# Fitting antibody loops to a helical bacterial protein

A helical surface that mixes greasy and charged side chains poses a chemical problem: a binder must cover the nonpolar patches without stranding polar groups away from water. Here that surface belongs to a bacterial bAvd-like domain-containing protein, and the binder is an antibody Fv. All structures and outcomes below come from computation, not from measurement.

Target sequence: MKESPLFAKSYDFIRWLIPQTVKFPRNQRFVVTERLQTTAMDFMECLYQATDKTQQTNALKQADIKLKQLRFYLRLSHDLTLLDTRRFEHASLLLEEVGRLLGGWCKSTV

Starting design: VH: EVQLVESGGGLVQPGGSLRLSCAASGFTISKYEMHWVRQAPGKGLEWVGWIHPRWGVTNYADSVKGRFTISADTSKNTAYLQMNSLRAEDTAVYYCARVDLKLTSSGHIVFIIDYWGQGTLVTVSS VL: DIQMTQSPSSLSASVGDRVTITCRASQDISIALAWYQQKPGKAPKLLIYSADDLQSGVPSRFSGSGSGTDFTLTISSLQPEDFATYYCQQALDSTVTFGQGTKVEIK

Predicted starting complex, target first:
Amino acid sequence: MKESPLFAKSYDFIRWLIPQTVKFPRNQRFVVTERLQTTAMDFMECLYQATDKTQQTNALKQADIKLKQLRFYLRLSHDLTLLDTRRFEHASLLLEEVGRLLGGWCKSTV
Amino acid sequence: EVQLVESGGGLVQPGGSLRLSCAASGFTISKYEMHWVRQAPGKGLEWVGWIHPRWGVTNYADSVKGRFTISADTSKNTAYLQMNSLRAEDTAVYYCARVDLKLTSSGHIVFIIDYWGQGTLVTVSS
Amino acid sequence: DIQMTQSPSSLSASVGDRVTITCRASQDISIALAWYQQKPGKAPKLLIYSADDLQSGVPSRFSGSGSGTDFTLTISSLQPEDFATYYCQQALDSTVTFGQGTKVEIK
């Protein structure tokens, strides 16, 4: 498989994110931790599926949806004081770069 | 059955180079972080670095940055550790290991070393 | 970096004894802690992940506890095959660190 900046940046985000959610209180697990972790993994799965040309258009559309959901759950985590302002800003910057790269790929597959 | 088999160890002079291989069977390395961990004679475990072949990401311990390079050939299902500018303190048994994501009983997902190879000895000596 | 400190560095015990090994992290790692057993001349083997989850095939006499910075591995009734070196490892971040090890020897 050919590597791309999108894959590397997305994995870097996941590799950072999962440890942060392990720090969330156990009683928040079903509401926020599960959503963050599963949405992040679904996003990576969509990126993998997009390497198959027969699935690419739909997979990229689903990846975009998952990215939007991920931003929502990060914001919710911050609003609930599970993620401090510094970490939320870090996550937002990482996802902004991921979003730009995904947007570029989506444009090239029209 | 998951298996990891290291090879390529041996005796090398200081300043020399050596390439270790980790041949995997029972799984596809492209889906996992593949780690190298070393153990000097009579000492504890020291992490060296990892690669995720699918996503093209590597990470290294400070003690080996700039001297060691981890790579993978997914067509051979094999990870590699290229060691350059070797020093006496690099003498160790080198293990390869697989890291996977596991769901915990508390509902978290964690990264865990779940399988280790048997190791290959590298001796750096004049 | 997250440093892991084990205590004690070694201990002697008899078959049937209850053995306790501790591990302290330099910062809060929540439950992201694994324990490994290593017998002489062999590779490490995973015993416990996420502080208290027992790996498949590991005898129930092994148990883990703790969260945050302080963690414990307990062997409830030591068996002859349990004489080994035990390592903790933080599983929180992408730079892996191990404790220095605890050697469990026959008395």

Numbering runs sequentially along each chain, not by an antibody scheme. Each variant is compared with the parent, the best design up to that point.

## Heavy-chain Val57Ser

Val57Ser is predicted to strengthen binding. Valine in this CDR-H2 position rests against target Ala8 and Tyr11. Serine keeps that packing and adds a hydrogen bond to target Asp12, while heavy-chain Trp55 gains a backbone-to-backbone hydrogen bond with Ala8. A small hydroxyl side chain probably suits the nearby carboxylate and lets the loop settle against the helix. This variant becomes the parent.

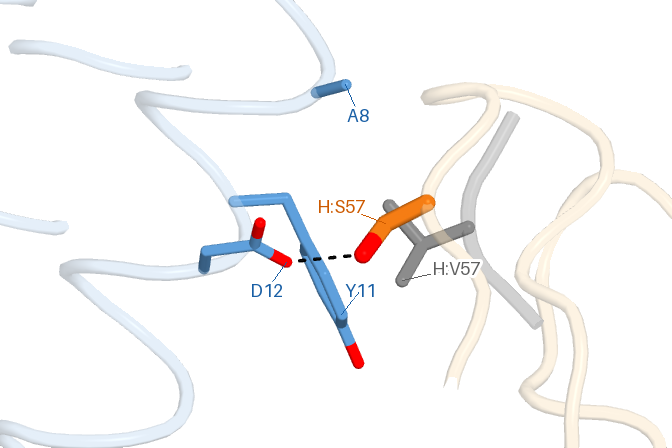
Heavy-chain Val57Ser beside target Ala8, Tyr11 and Asp12, with the old side chain gray, the new one orange and target residues blue. Only one of the repeated predictions is pictured each time, with dashes for its possible hydrogen bonds; a bond that most other predictions lack is treated as absent in the text.

## Heavy-chain Ser106Pro

With Ser106Pro the design ranks lower. The CDR-H3 serine lies against target Arg26, whereas proline only grazes Arg26 and Arg29. Lost packing or a stiffer backbone could be responsible. Serine stays.

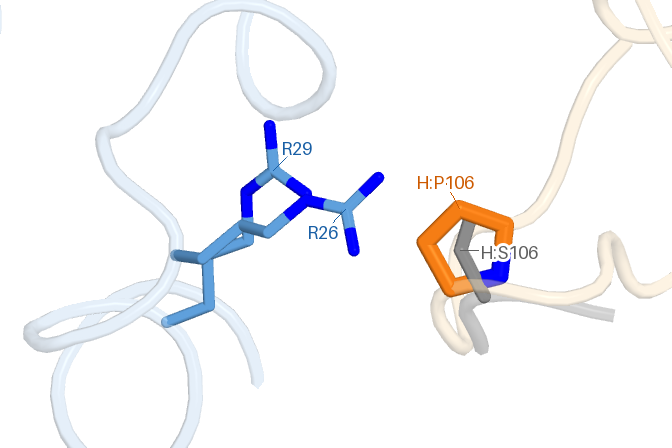
Heavy-chain Ser106Pro with target Arg26 and Arg29.

## Light-chain Ser94Pro

Ser94Pro is predicted to weaken binding greatly. Proline retains serine's contact with target Arg15 and also reaches Trp16. Light-chain Leu92 picks up target Gln20, but heavy-chain Ile109 loses target Met41. These shifts hardly explain so large a drop; proline may strain CDR-L3. The parent is unchanged.

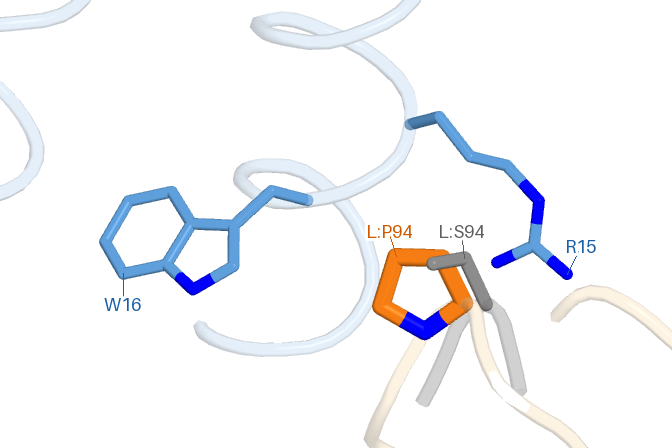
Light-chain Ser94Pro with target Arg15 and Trp16.

## Heavy-chain Ile109Pro

Ile109Pro leaves the ranking about level. Like isoleucine, proline in this CDR-H3 position touches target Ile18 and Met41, and it adds Gln37. However, target Val22 loses its contacts with heavy-chain His108 and light-chain Ser30. Gains and losses may cancel, and the swap is not kept.

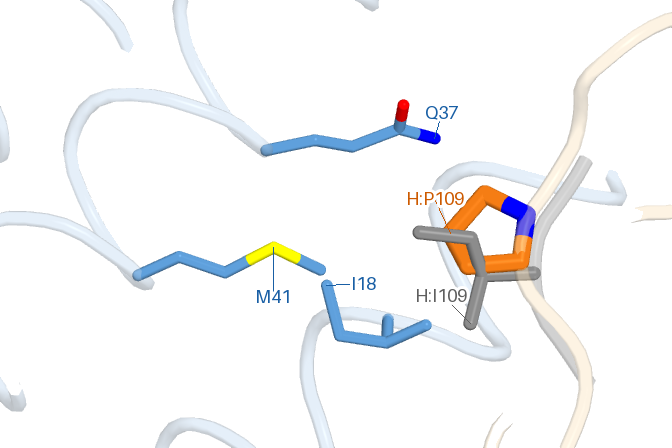
Heavy-chain Ile109Pro with target Ile18, Gln37 and Met41.

## Light-chain Ser30Leu

The Ser30Leu variant ranks far lower. In CDR-L1, serine hydrogen-bonds to the backbone of target Val22. Leucine still packs against Val22 and Lys23 but has no hydroxyl to make that bond. Light-chain Asp28 also loses its backbone hydrogen bond to Lys23, and CDR-H3 loses packing against target Pro19 and Met41. Leucine's bulk may displace the loops, so the missing hydroxyl need not be the whole cause. Serine is retained.

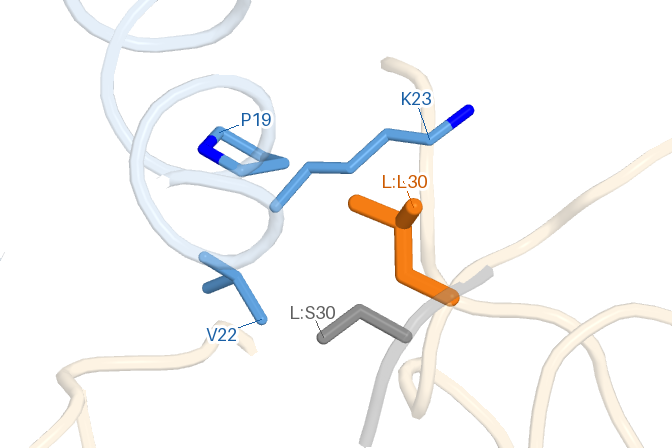
Light-chain Ser30Leu with target Pro19, Val22 and Lys23.

## Heavy-chain Ile109Trp + light-chain Ala32Leu

Together these swaps are predicted to strengthen binding. Tryptophan gives up isoleucine's contact with target Ile18, but packs against Gln37 and Met41 and forms a backbone hydrogen bond to Gln37. Heavy-chain Leu101 now covers Ile18. In CDR-L1, leucine reaches target Pro19 and Val22, where alanine made no lasting contact. Heavy-chain His108 shifts from Val22 to target Thr33, and light-chain Ser30 stops packing against Val22. Fuller coverage of nonpolar surface is a plausible explanation, though neither swap can be credited alone. Both enter the parent.

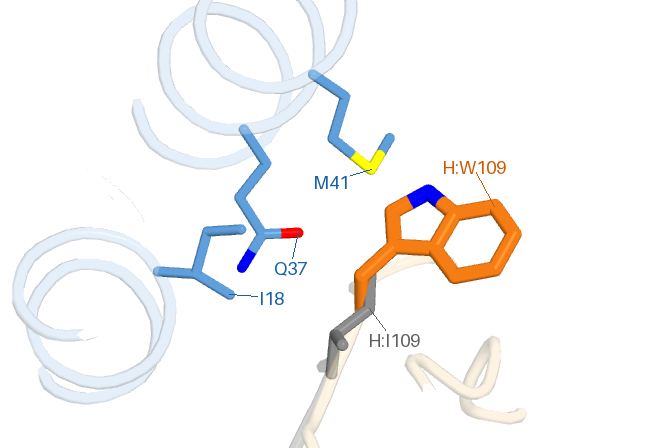
Heavy-chain Ile109Trp with target Ile18, Gln37 and Met41.

## Heavy-chain Glu33Asp + light-chain Ala91Ser

This pair ranks much lower. Aspartate in CDR-H1 preserves glutamate's hydrogen bond to target Tyr11 and salt bridge with Arg15, but no longer packs against Arg15, which heavy-chain Trp50 now touches. In CDR-L3, serine only brushes target Pro19, as alanine did. The shorter acid may fit less well, or the new hydroxyl may be poorly accommodated; the contacts do not settle which. Neither swap is kept.

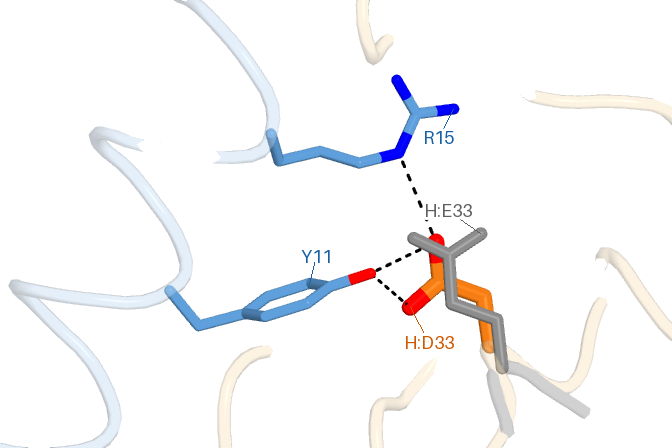
Heavy-chain Glu33Asp with target Tyr11 and Arg15.

## Heavy-chain Ser57Leu

Ser57Leu is predicted to weaken binding. Leucine packs against target Ala8 and Tyr11 but forfeits the hydrogen bond to Asp12, and the backbone bond between heavy-chain Trp55 and Ala8 disappears. The pattern resembles the original valine, suggesting that hydrocarbon packing here cannot replace these polar links. Serine remains.

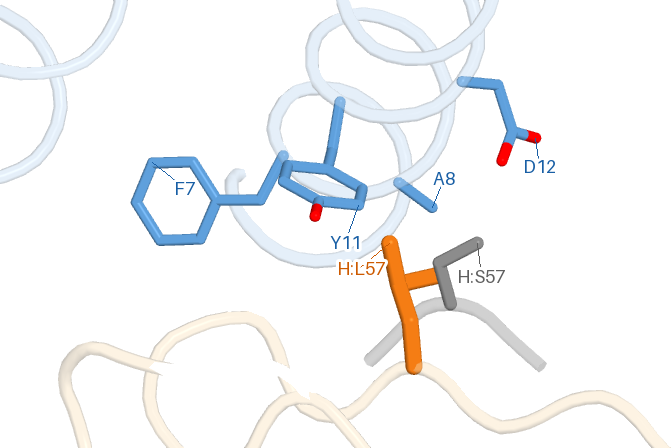
Heavy-chain Ser57Leu with target Phe7, Ala8, Tyr11 and Asp12.

## Heavy-chain Gly56Gln + light-chain Ile31Gly

Predicted binding hardly changes with this pair. Glutamine in CDR-H2 skims target Ser4 and Ala8, little more than glycine did. Removing the CDR-L1 isoleucine gives up its packing against target Val22, but heavy-chain His108 moves there from Thr33, perhaps compensating. Light-chain Asp28 also loses its hydrogen bond to target Lys23. The parent stands.

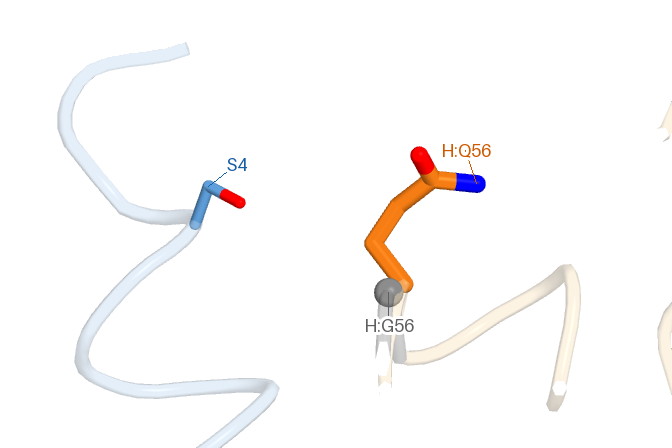
Heavy-chain Gly56Gln with target Ser4.

## Heavy-chain His108Val

His108Val ranks higher. The parent's CDR-H3 histidine packs against target Arg29 and Thr33; valine holds both and reaches Val22 too. A compact, branched hydrocarbon seems to fit among these side chains better than a polar ring does. The swap is carried forward.

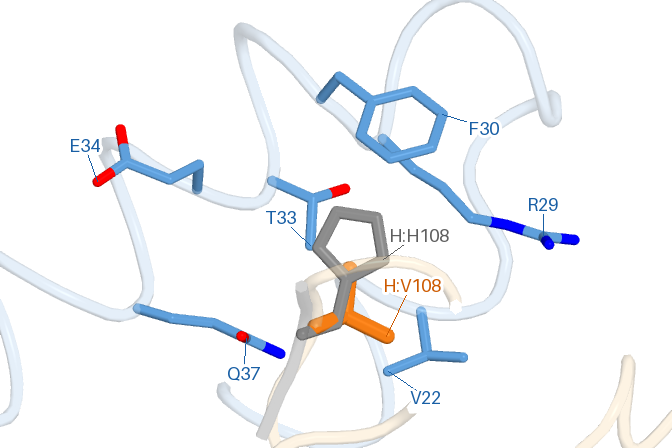
Heavy-chain His108Val with target Val22, Arg29, Phe30, Thr33, Glu34 and Gln37.

## Heavy-chain Ser57Thr + light-chain Leu32Arg

Predicted binding weakens sharply with these swaps, and the complex can no longer be modelled reliably. In the parent, the serine hydrogen-bonds to target Asp12 and the leucine covers target Pro19 and Val22. Arginine would bring a charge to that nonpolar patch, while threonine keeps a hydroxyl but adds a potentially crowding methyl group. Either could contribute, and both are discarded.

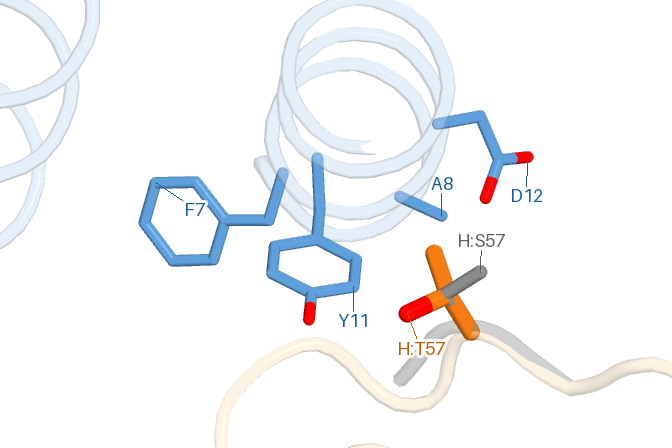
Heavy-chain Ser57Thr laid onto the parent's pose, with target Phe7, Ala8, Tyr11 and Asp12.

## Heavy-chain Trp109Met

The Trp109Met variant ranks about the same as the parent. Methionine keeps the packing and backbone hydrogen bond with target Gln37 but loses Met41. The indole ring therefore appears dispensable, consistent with this position's earlier tolerance of proline. With nothing gained, tryptophan stays.

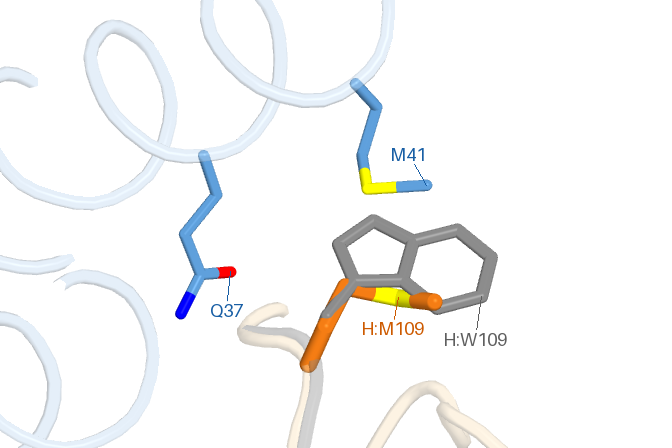
Heavy-chain Trp109Met with target Gln37 and Met41.

## Heavy-chain Phe111Gly

Phe111Gly ranks far lower and yields no trustworthy bound structure. The parent's CDR-H3 phenylalanine lies across target Arg15, Ile18 and Pro19. Glycine removes that broad nonpolar surface and probably loosens the loop as well. Phenylalanine is retained.

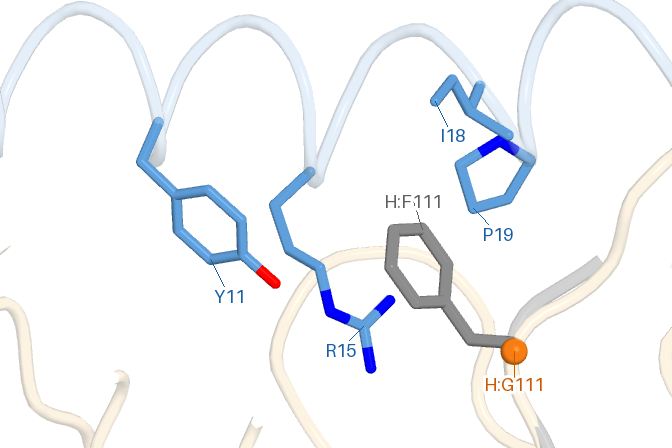
Heavy-chain Phe111Gly laid onto the parent's pose, with target Tyr11, Arg15, Ile18 and Pro19.

## Heavy-chain Leu101Lys + Gly107Leu

These CDR-H3 swaps leave predicted binding essentially unchanged. Lysine keeps leucine's contact with target Met41, presumably through its hydrocarbon stem, but loses Ile18. Neither glycine nor leucine at position 107 makes a persistent target contact. The pair is not adopted.

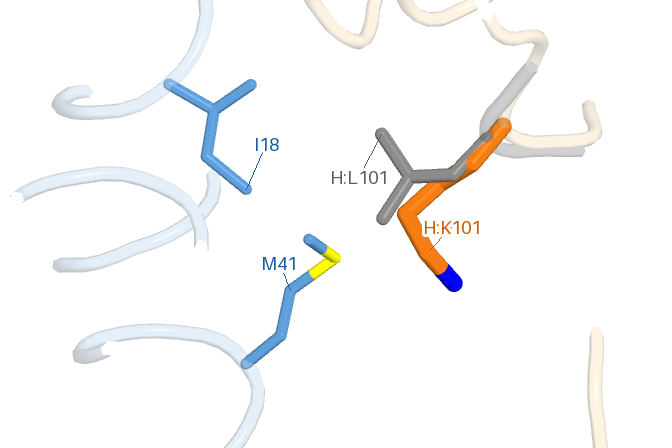
Heavy-chain Leu101Lys with target Ile18 and Met41.

## The resulting design

The best design carries heavy-chain Val57Ser + His108Val + Ile109Trp and light-chain Ala32Leu. It ranks far higher than the start, and its interface is modelled with confidence.

Final design: VH: EVQLVESGGGLVQPGGSLRLSCAASGFTISKYEMHWVRQAPGKGLEWVGWIHPRWGSTNYADSVKGRFTISADTSKNTAYLQMNSLRAEDTAVYYCARVDLKLTSSGVWVFIIDYWGQGTLVTVSS VL: DIQMTQSPSSLSASVGDRVTITCRASQDISILLAWYQQKPGKAPKLLIYSADDLQSGVPSRFSGSGSGTDFTLTISSLQPEDFATYYCQQALDSTVTFGQGTKVEIK

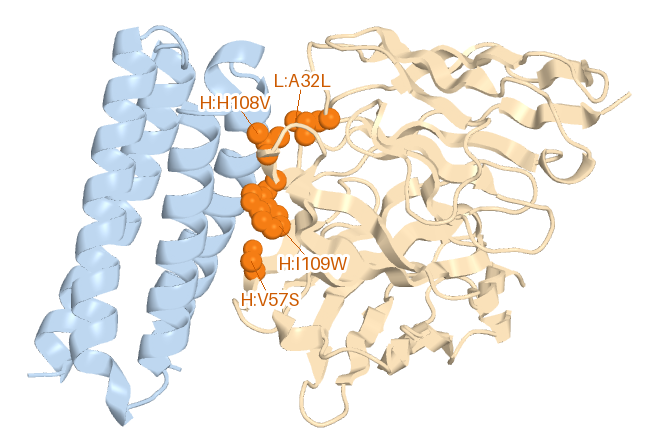
The whole final complex, with the target pale blue, the binder pale orange and side chains that differ from the start as orange spheres.

## What this target wants

The predictions favor nonpolar coverage of target Ile18, Pro19 and Val22, supplied by heavy-chain Phe111, a compact valine at heavy-chain 108 and probably light-chain Leu32. Heavy-chain 109, facing target Gln37 and Met41, accepts several nonpolar shapes. Heavy-chain Trp50, His52 and Trp55 provide aromatic packing around target Tyr11, although no variant tests them.

Among polar groups, they favor serine at heavy-chain 57 for target Asp12 and at light-chain 30 for the target Val22 backbone. Glutamate at heavy-chain 33 is the safer partner for target Tyr11 and Arg15.

They disfavor leucine in place of either serine, proline at heavy-chain 106 or light-chain 94, and removal of the heavy-chain Phe111 ring. Arginine at light-chain 32 is also suspect, though it appears only alongside another swap.